# Nanobody replacements at the surface of TrmO

The target is TrmO, a tRNA (N6-threonylcarbamoyladenosine(37)-N6)-methyltransferase from the TACK group of archaea. The sequence used here may represent a single domain.

Target sequence: MSGVYEIRIKPIGVVRRKEVATYSLDILRMKEAYIEIFKDYRDAMYRIEDNKLLWILWYSHLAEHPKNFIIYPRGDKRRGKKGIFSTRSPSRPNNIMLSLVKLIKRIDNILIVKGIDAYDGSPVIDIKPYSNDLDNPEKVMNL

The site spans several strands and nearby loops, where a tyrosine and a group of isoleucines lie among charged side chains. The binder is a nanobody (VHH) of 113 residues.

Starting sequence: DVQLVESGGGLVQPGGSLRLSCAASESISNFLLMAWYRQGPGEQRELVAVITDRGTTGYADSVKGRFTISRDNAKNMVYLLMSNLRPEDTAVYYCNRYRGTPWGQGTQVTVSS

In silico complex, binder last:
């Protein structure tokens, strides 16, 4: 039947860090990493440094394919089961992850950031600025 | 601690060139970013060039097109080739890993006629 199709997404950059995969995600979030944006996207970075906070969409390329869509969050049976979309698990249907990061410095196509828990080599698929009009929880709750 | 020894500074006329060298006491391949900074009189230290562990380079707008950062991992050295020097490039130049400590002594670059 028609109506099922693939959506093609290309990486726009890559996360680089020296911390190895055995570090906890909390530690990774507290350490600086850099994102190298590919040369083809240089113009898309125009004035990106005006933003203090960025949303980074990235691909969790090392995550296992989920065996079930209903899971115990973090494996903790005391919390009860949740559907995968009520979790931030990197093991999810399309492996798309979302990190709000502090932009520390931009140098050409290199963004130095803090707040990302992606492993070294993780593809970056998109970047958006944090928008108080769109992302502020108080404003969203008052819709 | 990583010890850093900068060298290659000097007095040069505007439009001239200099090549700065940085010897590190530890393998520079262990650091995500190595950088050159400069500090003019009464100013804060500013980043002018960076080179990643994968060899990608980045430059401050004020030096782009005139300065070239490079590294030699086998010799544990980082370099800054400075061309078309201007009086405003006058500063003490330092190398370090990005946001690293401690600092070396730096090397003075003076651009004047």

All structures here are computed, and every verdict on binding comes from a prediction about the interface rather than a measurement. Residues are numbered sequentially along each chain, not by an antibody scheme.

All three binding loops take part at the start. CDR1 rests against target Arg17, Tyr34 and Ile112. CDR2 reaches target Arg16, Tyr34, Glu36, Ile107, Asp108 and Asp120, while CDR3 meets target Glu32 and Ile112.

Each mutant is made from, and compared with, the best design so far, called the template. Its replacements are carried forward only if it becomes the new template. Residues belong to the nanobody unless identified as the target's.

## S29A and Y98F

What happens when Ser29 in CDR1 and Tyr98 in CDR3 each lose a hydroxyl?

Prediction: Computed binding is stronger, and this mutant becomes the template. Ser29 has no stable partner, whereas Ala29 makes a backbone hydrogen bond to target Lys18. Phe98 keeps the tyrosine's contact with target Ile112 and adds target Glu32, Ile104 and Lys105. Framework Leu47 also gains packing against target Lys105. A nonpolar ring plausibly suits the isoleucines, although either replacement could account for the gain.

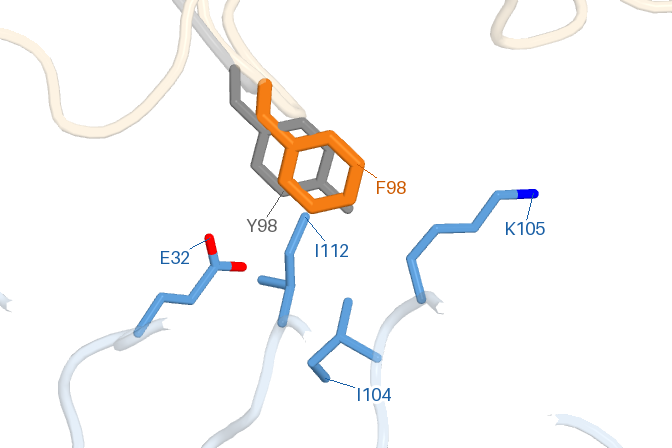
Y98F beside target Glu32, Ile104, Lys105 and Ile112, with the old side chain gray, the new one orange and target residues blue. Dashes in these pictures mark polar contacts in a single prediction; the text follows the consensus of the predictions, so the two can differ.

## D53A and R54F

How does CDR2 respond when two neighboring charged residues become nonpolar?

Prediction: The pair is expected to reduce affinity sharply. In the template, Asp53 forms a salt bridge with target Lys18 and a hydrogen bond to target Tyr34. Arg54 pairs with target Asp120 while lying against the like-charged target Arg16. The new side chains cannot make these polar bonds, but the mutant has no reliable modelled position, so the cause remains uncertain.

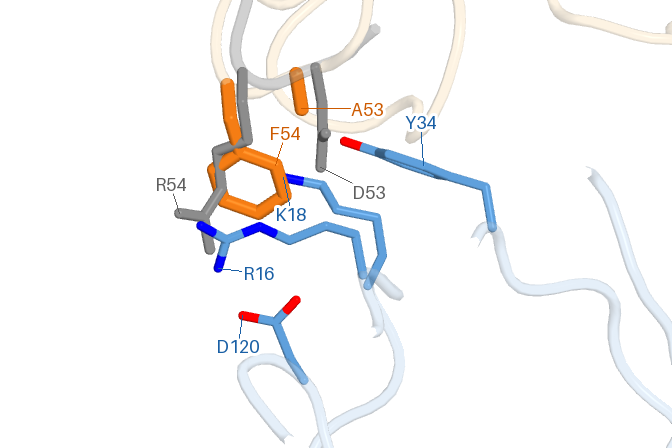
R54F and D53A with target Arg16, Lys18, Tyr34 and Asp120.

## N30D, D53L and F98Y

What follows from an acid in CDR1, a leucine in CDR2 and the return of Tyr98?

Prediction: Modelled binding is much weaker, with no dependable arrangement of the complex. The template's Asn30 only grazes target Lys18. Leu53 cannot reproduce the aspartate's salt bridge to that lysine, and Tyr98 returns a hydroxyl to a ring that sits among target isoleucines. These effects cannot be separated.

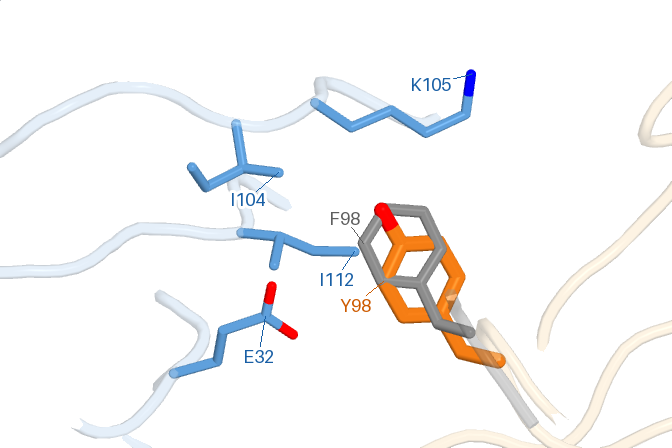
F98Y with target Glu32, Ile104, Lys105 and Ile112.

## T52D and F98M

How do aspartate in CDR2 and methionine in CDR3 compare with threonine and phenylalanine?

Prediction: They are expected to reduce affinity greatly. Thr52 both hydrogen-bonds to target Tyr34 and rests against it, while Phe98 offers a flat surface to target Ile104 and Ile112. A charge beside the tyrosine or a flexible chain in place of the ring may be costly, but the new contacts cannot be established.

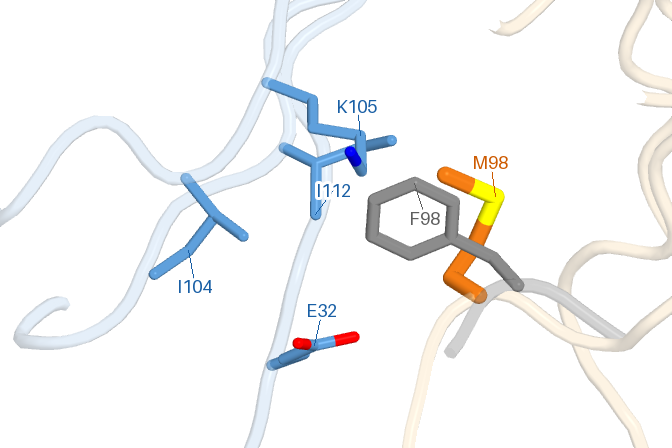
F98M alongside target Glu32, Ile104, Lys105 and Ile112.

## T52S and D53R

What if Thr52 loses its methyl group and the charge at position 53 is reversed?

Prediction: Far weaker binding is computed, and the nanobody's placement is uncertain. Serine keeps a hydroxyl but offers less surface to target Tyr34. Arginine puts a long, positive side chain where Asp53 pairs with target Lys18, so repulsion or crowding may contribute.

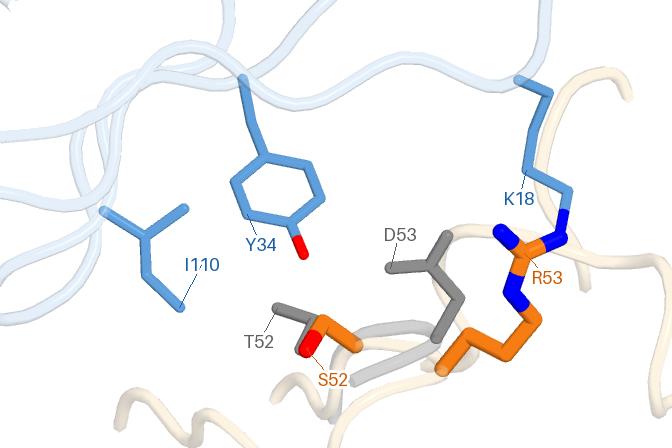
D53R and T52S overlaid on the template's pose, with target Lys18, Tyr34 and Ile110.

## R54Y, R99E and T101E

What is the effect of a tyrosine in CDR2 together with two glutamates in CDR3?

Prediction: The combination is expected to enhance affinity, and all three replacements enter the template. Tyr54 still lies against target Arg16, without the arginine's like charge, and a hydrogen bond to target Asp120 replaces the salt bridge. Tyr59 regains a backbone hydrogen bond to target Asp108.

Position 99 gives up packing on target Ile104 and trades its salt bridge with target Glu32 for a like-charge approach. Position 101 has no lasting contact before or after. Relief of repulsion at position 54 may outweigh the apparent cost at 99, but it is not tested alone.

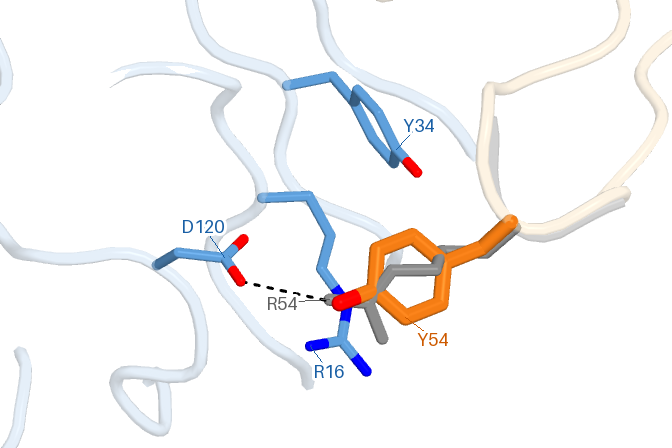
R54Y with target Arg16, Tyr34 and Asp120.

## N30Y and D53W

How do two large aromatic residues fare near target Lys18?

Prediction: Computed binding is much weaker. Tyr30, like the asparagine, merely brushes the lysine. Trp53 lies against target Arg17 and Lys18 but lacks the aspartate's salt bridge and its hydrogen bond to target Tyr34. Contacts appear elsewhere, including a salt bridge from Asp61 to target Arg42. Bulk may be awkward beside this target loop, though the contacts alone do not explain so large a decline.

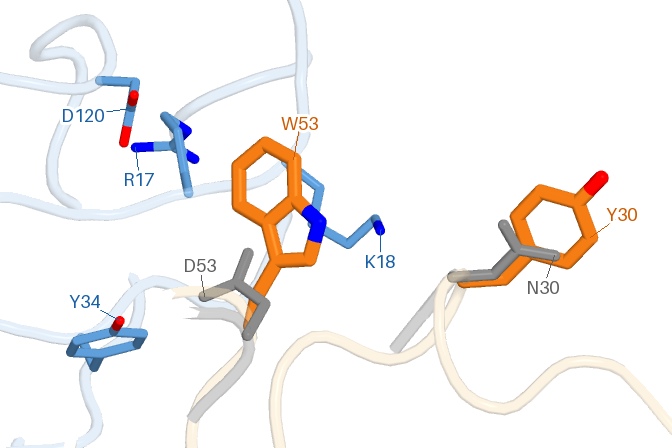
D53W and N30Y with target Arg17, Lys18, Tyr34 and Asp120.

## L33I, D53A and Y54F

What happens when Leu33 in CDR1 becomes its isomer and CDR2 sheds two polar groups?

Prediction: Modelled binding is stronger, making this mutant the template. Ile33 keeps the leucine's contacts with target Tyr34 and Ile112. Ala53 gives up the aspartate's polar bonds and only skims target Lys18. Phe54 loses the hydrogen bond to target Asp120 but now lies against target Arg17 and Tyr34 as well as Arg16. Thr56 gains contact with target Ile110, and framework Asp61 forms a salt bridge with target Arg42.

Broader packing may compensate for the lost bonds. Ala53 and Phe54 are the same pair that gives much weaker predicted binding on an earlier template, so their effect appears to depend on the surrounding sequence.

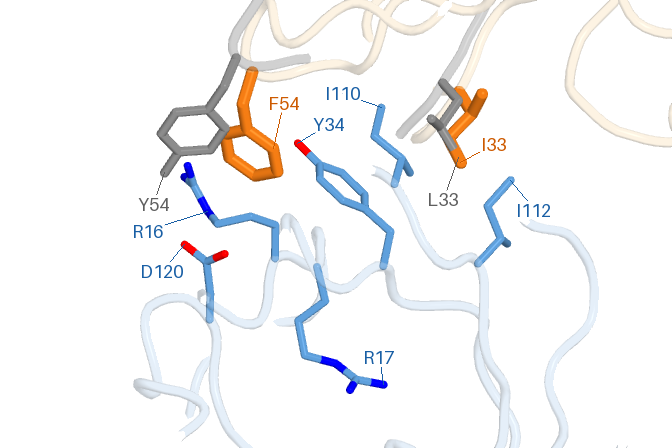
Y54F and L33I with target Arg16, Arg17, Tyr34, Ile110, Ile112 and Asp120.

## L32W and T56V

What comes of enlarging Leu32 in CDR1 and making Thr56 in CDR2 nonpolar?

Prediction: A large reduction in affinity is expected, and no trustworthy pose emerges. Leu32 nestles among target Arg17, Lys18, Glu32, Ala33 and Tyr34, where tryptophan may not fit. Valine resembles threonine in shape but cannot supply its hydrogen bond to target Glu36.

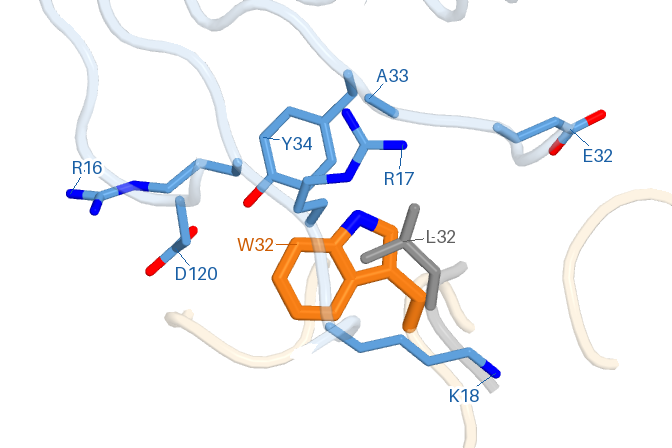
L32W with target residues including Arg17, Lys18, Glu32, Ala33 and Tyr34.

## N30H, L32Y and F54A

How does the interface respond when CDR1 gains two rings and CDR2 loses one?

Prediction: Binding is computed to be far weaker. Asn30 makes little contact, but Leu32 and Phe54 both rest against target Arg17 and Tyr34. Enlarging one and truncating the other could disrupt that shared patch, although the mutant's structure is too uncertain to show it.

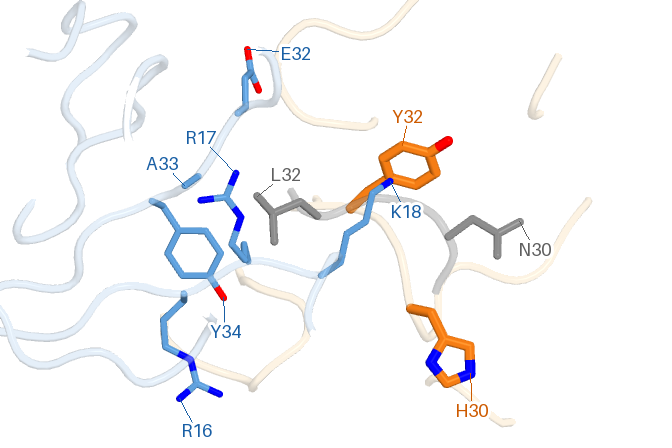
L32Y and N30H with target Arg16, Arg17, Lys18, Glu32, Ala33 and Tyr34.

## F31Y and I33V

What do an added hydroxyl and one less carbon do in CDR1?

Prediction: These small replacements are expected to reduce affinity greatly. Tyr31 loses the phenylalanine's glancing contact with target Lys18. Val33 still reaches target Ile112 but no longer target Tyr34. Both leucine and isoleucine touch the two, suggesting that reach matters at position 33, though F31Y may share responsibility.

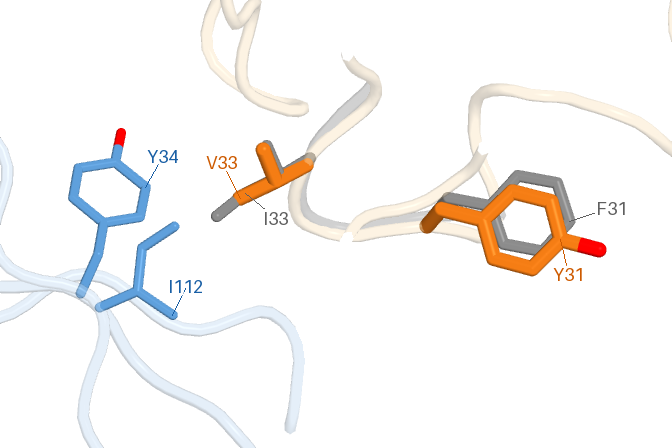
I33V and F31Y with target Tyr34 and Ile112.

## F31V, L32E and T56K

What if position 31 shrinks while positions 32 and 56 become charged?

Prediction: Modelled binding is much weaker, and the nanobody cannot be placed reliably. Phe31 is marginal to the interface. Glu32 brings an acid to where leucine packs against the target's own Glu32, which may cause repulsion. Lys56 could in principle pair with target Glu36, but may be too long to copy the threonine's fit.

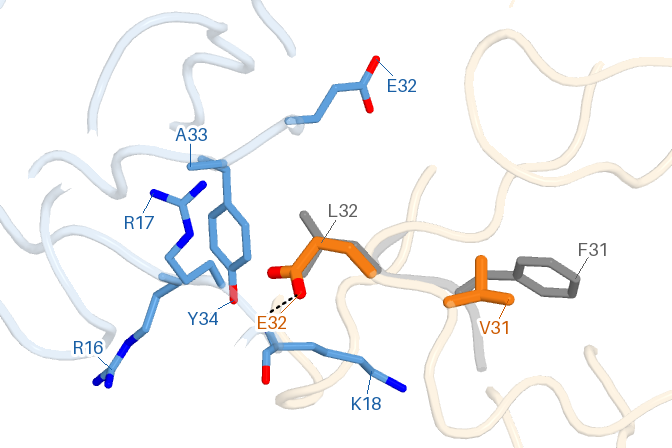
L32E and F31V with target Arg16, Arg17, Lys18, Glu32, Ala33 and Tyr34.

## A29V and F98W

How do larger hydrophobic side chains perform at positions 29 and 98?

Prediction: Expected affinity falls steeply. Val29 preserves the backbone hydrogen bond to target Lys18. Trp98 keeps the phenylalanine's contacts with target Lys105 and Ile112 but loses target Ile104. The larger ring may sit less well on this patch, although a cost from valine cannot be excluded.

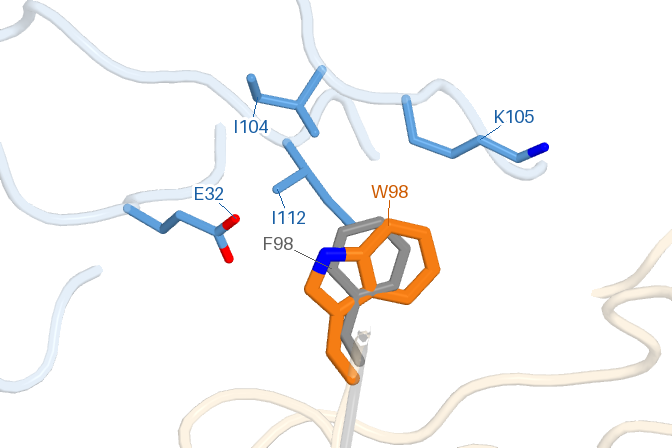
F98W with target Glu32, Ile104, Lys105 and Ile112.

## I33A, T52I and F98Y

What results from trimming Ile33, making position 52 nonpolar and adding a hydroxyl to Phe98?

Prediction: Computed binding is far weaker, without a credible bound arrangement. Alanine probably cannot span target Tyr34 and Ile112 as Ile33 does, and Ile52 lacks the hydroxyl that bonds to that tyrosine. Tyr98 reverses a replacement already adopted. Any of the three could contribute.

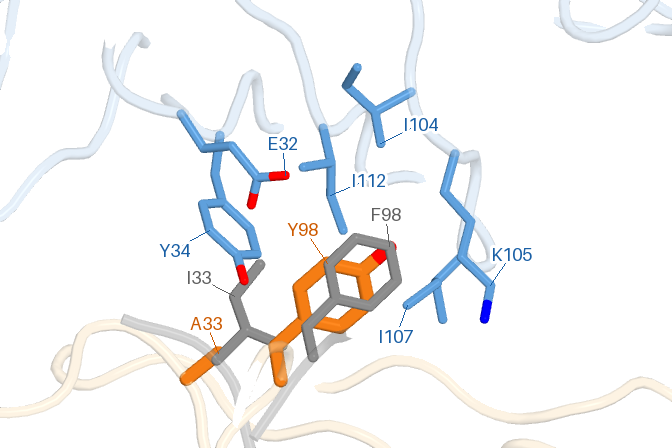
F98Y and I33A with target Glu32, Tyr34, Ile104, Lys105, Ile107 and Ile112.

## T52E and F54D

How do two acidic residues fare in the part of CDR2 facing target Arg16, Arg17 and Tyr34?

Prediction: They are expected to reduce affinity markedly. Pairing with the arginines is conceivable, but the mutant yields no dependable contacts. Removing the Thr52 hydroxyl and the Phe54 ring, both of which meet target Tyr34, may cost more than charge attraction can return.

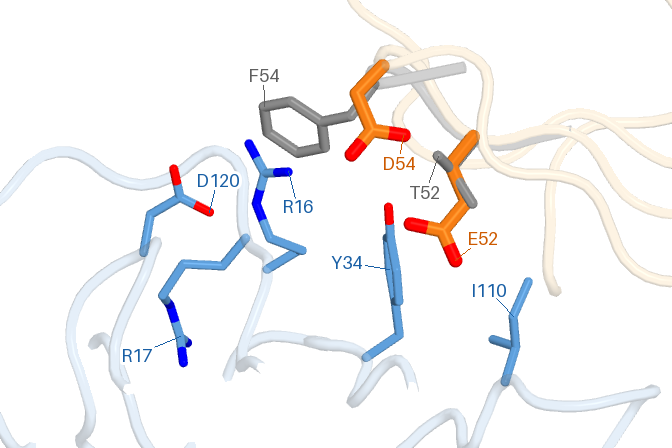
T52E and F54D overlaid on the template's pose, with target Arg16, Arg17, Tyr34, Ile110 and Asp120.

## F54Y, T56R and Y59Q

What happens when three CDR2 positions become more polar?

Prediction: Much weaker binding is modelled. Tyr54 hydrogen-bonds to target Asp120 and the backbone of target Arg17, but stops packing against the latter. Arg56 forms a salt bridge with target Glu36 while losing contact with target Ile110. Gln59 retains the backbone bond to target Asp108, and the bridge from Asp61 to target Arg42 disappears. The new polar bonds apparently fail to offset these losses.

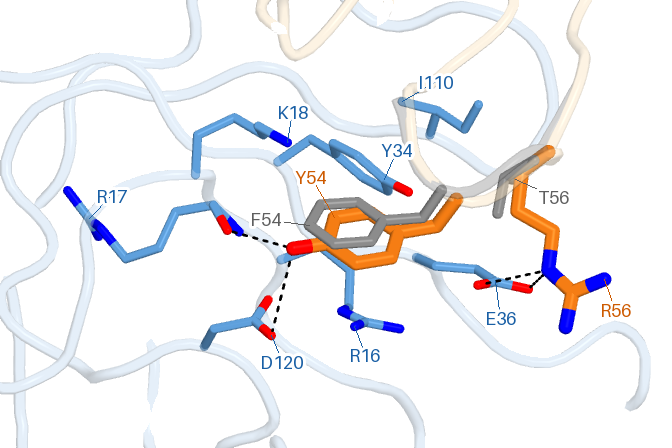
F54Y and T56R with target residues including Arg16, Arg17, Tyr34, Glu36, Ile110 and Asp120.

## T57P and G58N

What is the effect of proline and asparagine at two CDR2 positions that touch the target only lightly?

Prediction: Binding is computed to be far weaker, and the pose is unresolved. Thr57 and Gly58 skim target Asp108 and Ile110, with the glycine also near target Ile107. Introducing proline and removing glycine both restrict the backbone, which might displace neighboring contacts.

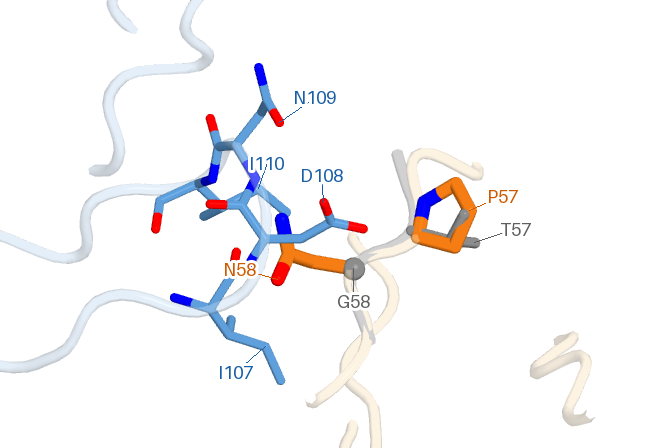
G58N and T57P overlaid on the template's pose, with target Ile107, Asp108, Asn109 and Ile110.

## V50G and G58R

What if CDR2 loses a side chain at position 50 and gains a long one at 58?

Prediction: The pair is expected to reduce affinity severely. Glycine removes the side chain with which Val50 meets target Ile107, and arginine may crowd the close approach to target Ile107, Asp108 and Ile110. With no reliable structure for the mutant, both explanations are tentative.

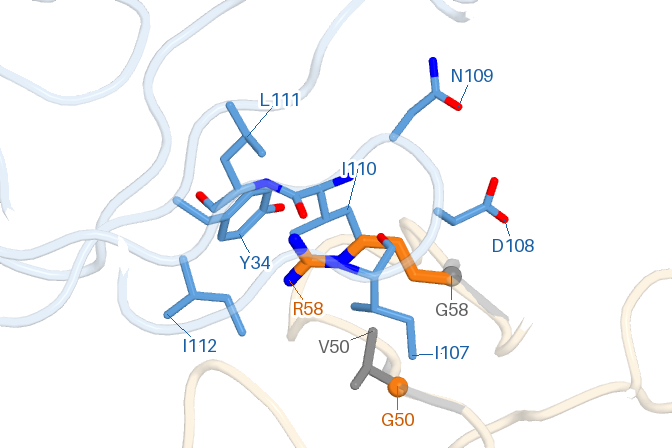
G58R and V50G overlaid on the template's pose, with target Tyr34 and Ile107 through Ile112.

## The final design: S29A, L33I, D53A, R54F, Y98F, R99E and T101E

The best design is the template produced by L33I, D53A and Y54F, which also inherits S29A, Y98F, R99E and T101E. Its predicted binding is far stronger than that of the starting nanobody, and its interface is modelled with moderate confidence.

Final sequence: DVQLVESGGGLVQPGGSLRLSCAASESIANFLIMAWYRQGPGEQRELVAVITAFGTTGYADSVKGRFTISRDNAKNMVYLLMSNLRPEDTAVYYCNRFEGEPWGQGTQVTVSS

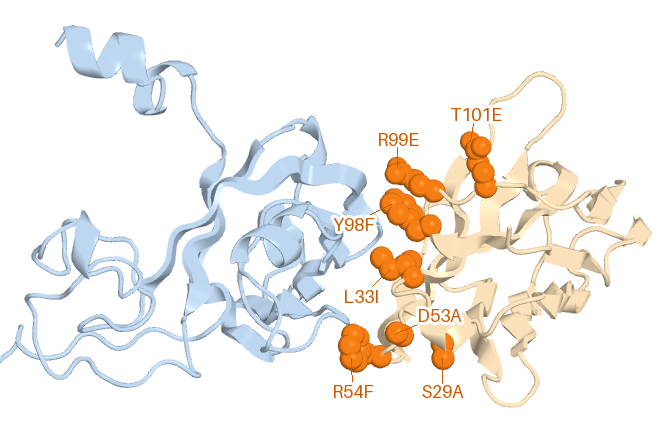
The final complex, with the target pale blue, the nanobody pale orange and side chains that differ from the start as orange spheres.

## What TrmO wants from a binder

The predictions favor closely fitted packing around target Tyr34. Leu32 and Ile33 supply medium-sized aliphatic side chains, Thr52 offers a compact hydrogen-bonding group, and Phe54 provides a ring that also meets target Arg16 and Arg17. On the neighboring hydrophobic surface, the favored design sets Phe98 against target Ile104, Lys105 and Ile112, with Leu47 and Val50 covering target Ile107.

Polar contacts complete the modelled interface. Thr56 bonds to target Glu36, while Ala29 and Tyr59 make backbone bonds to target Lys18 and Asp108, respectively. Framework Asp61 pairs with target Arg42, and Lys64 with target Asp108.

The predictions disfavor mutants with rings or an acid at position 32, shorter side chains at 33, bulky ones at 53, or departures from Thr52, Thr56 and Phe98. They also disfavor those that truncate Val50 or Phe54 or alter Thr57 and Gly58. Because every mutant combines replacements, these preferences are inferences. Overall, the predictions favor preserving snug packing over adding bulk or extra polar bonds.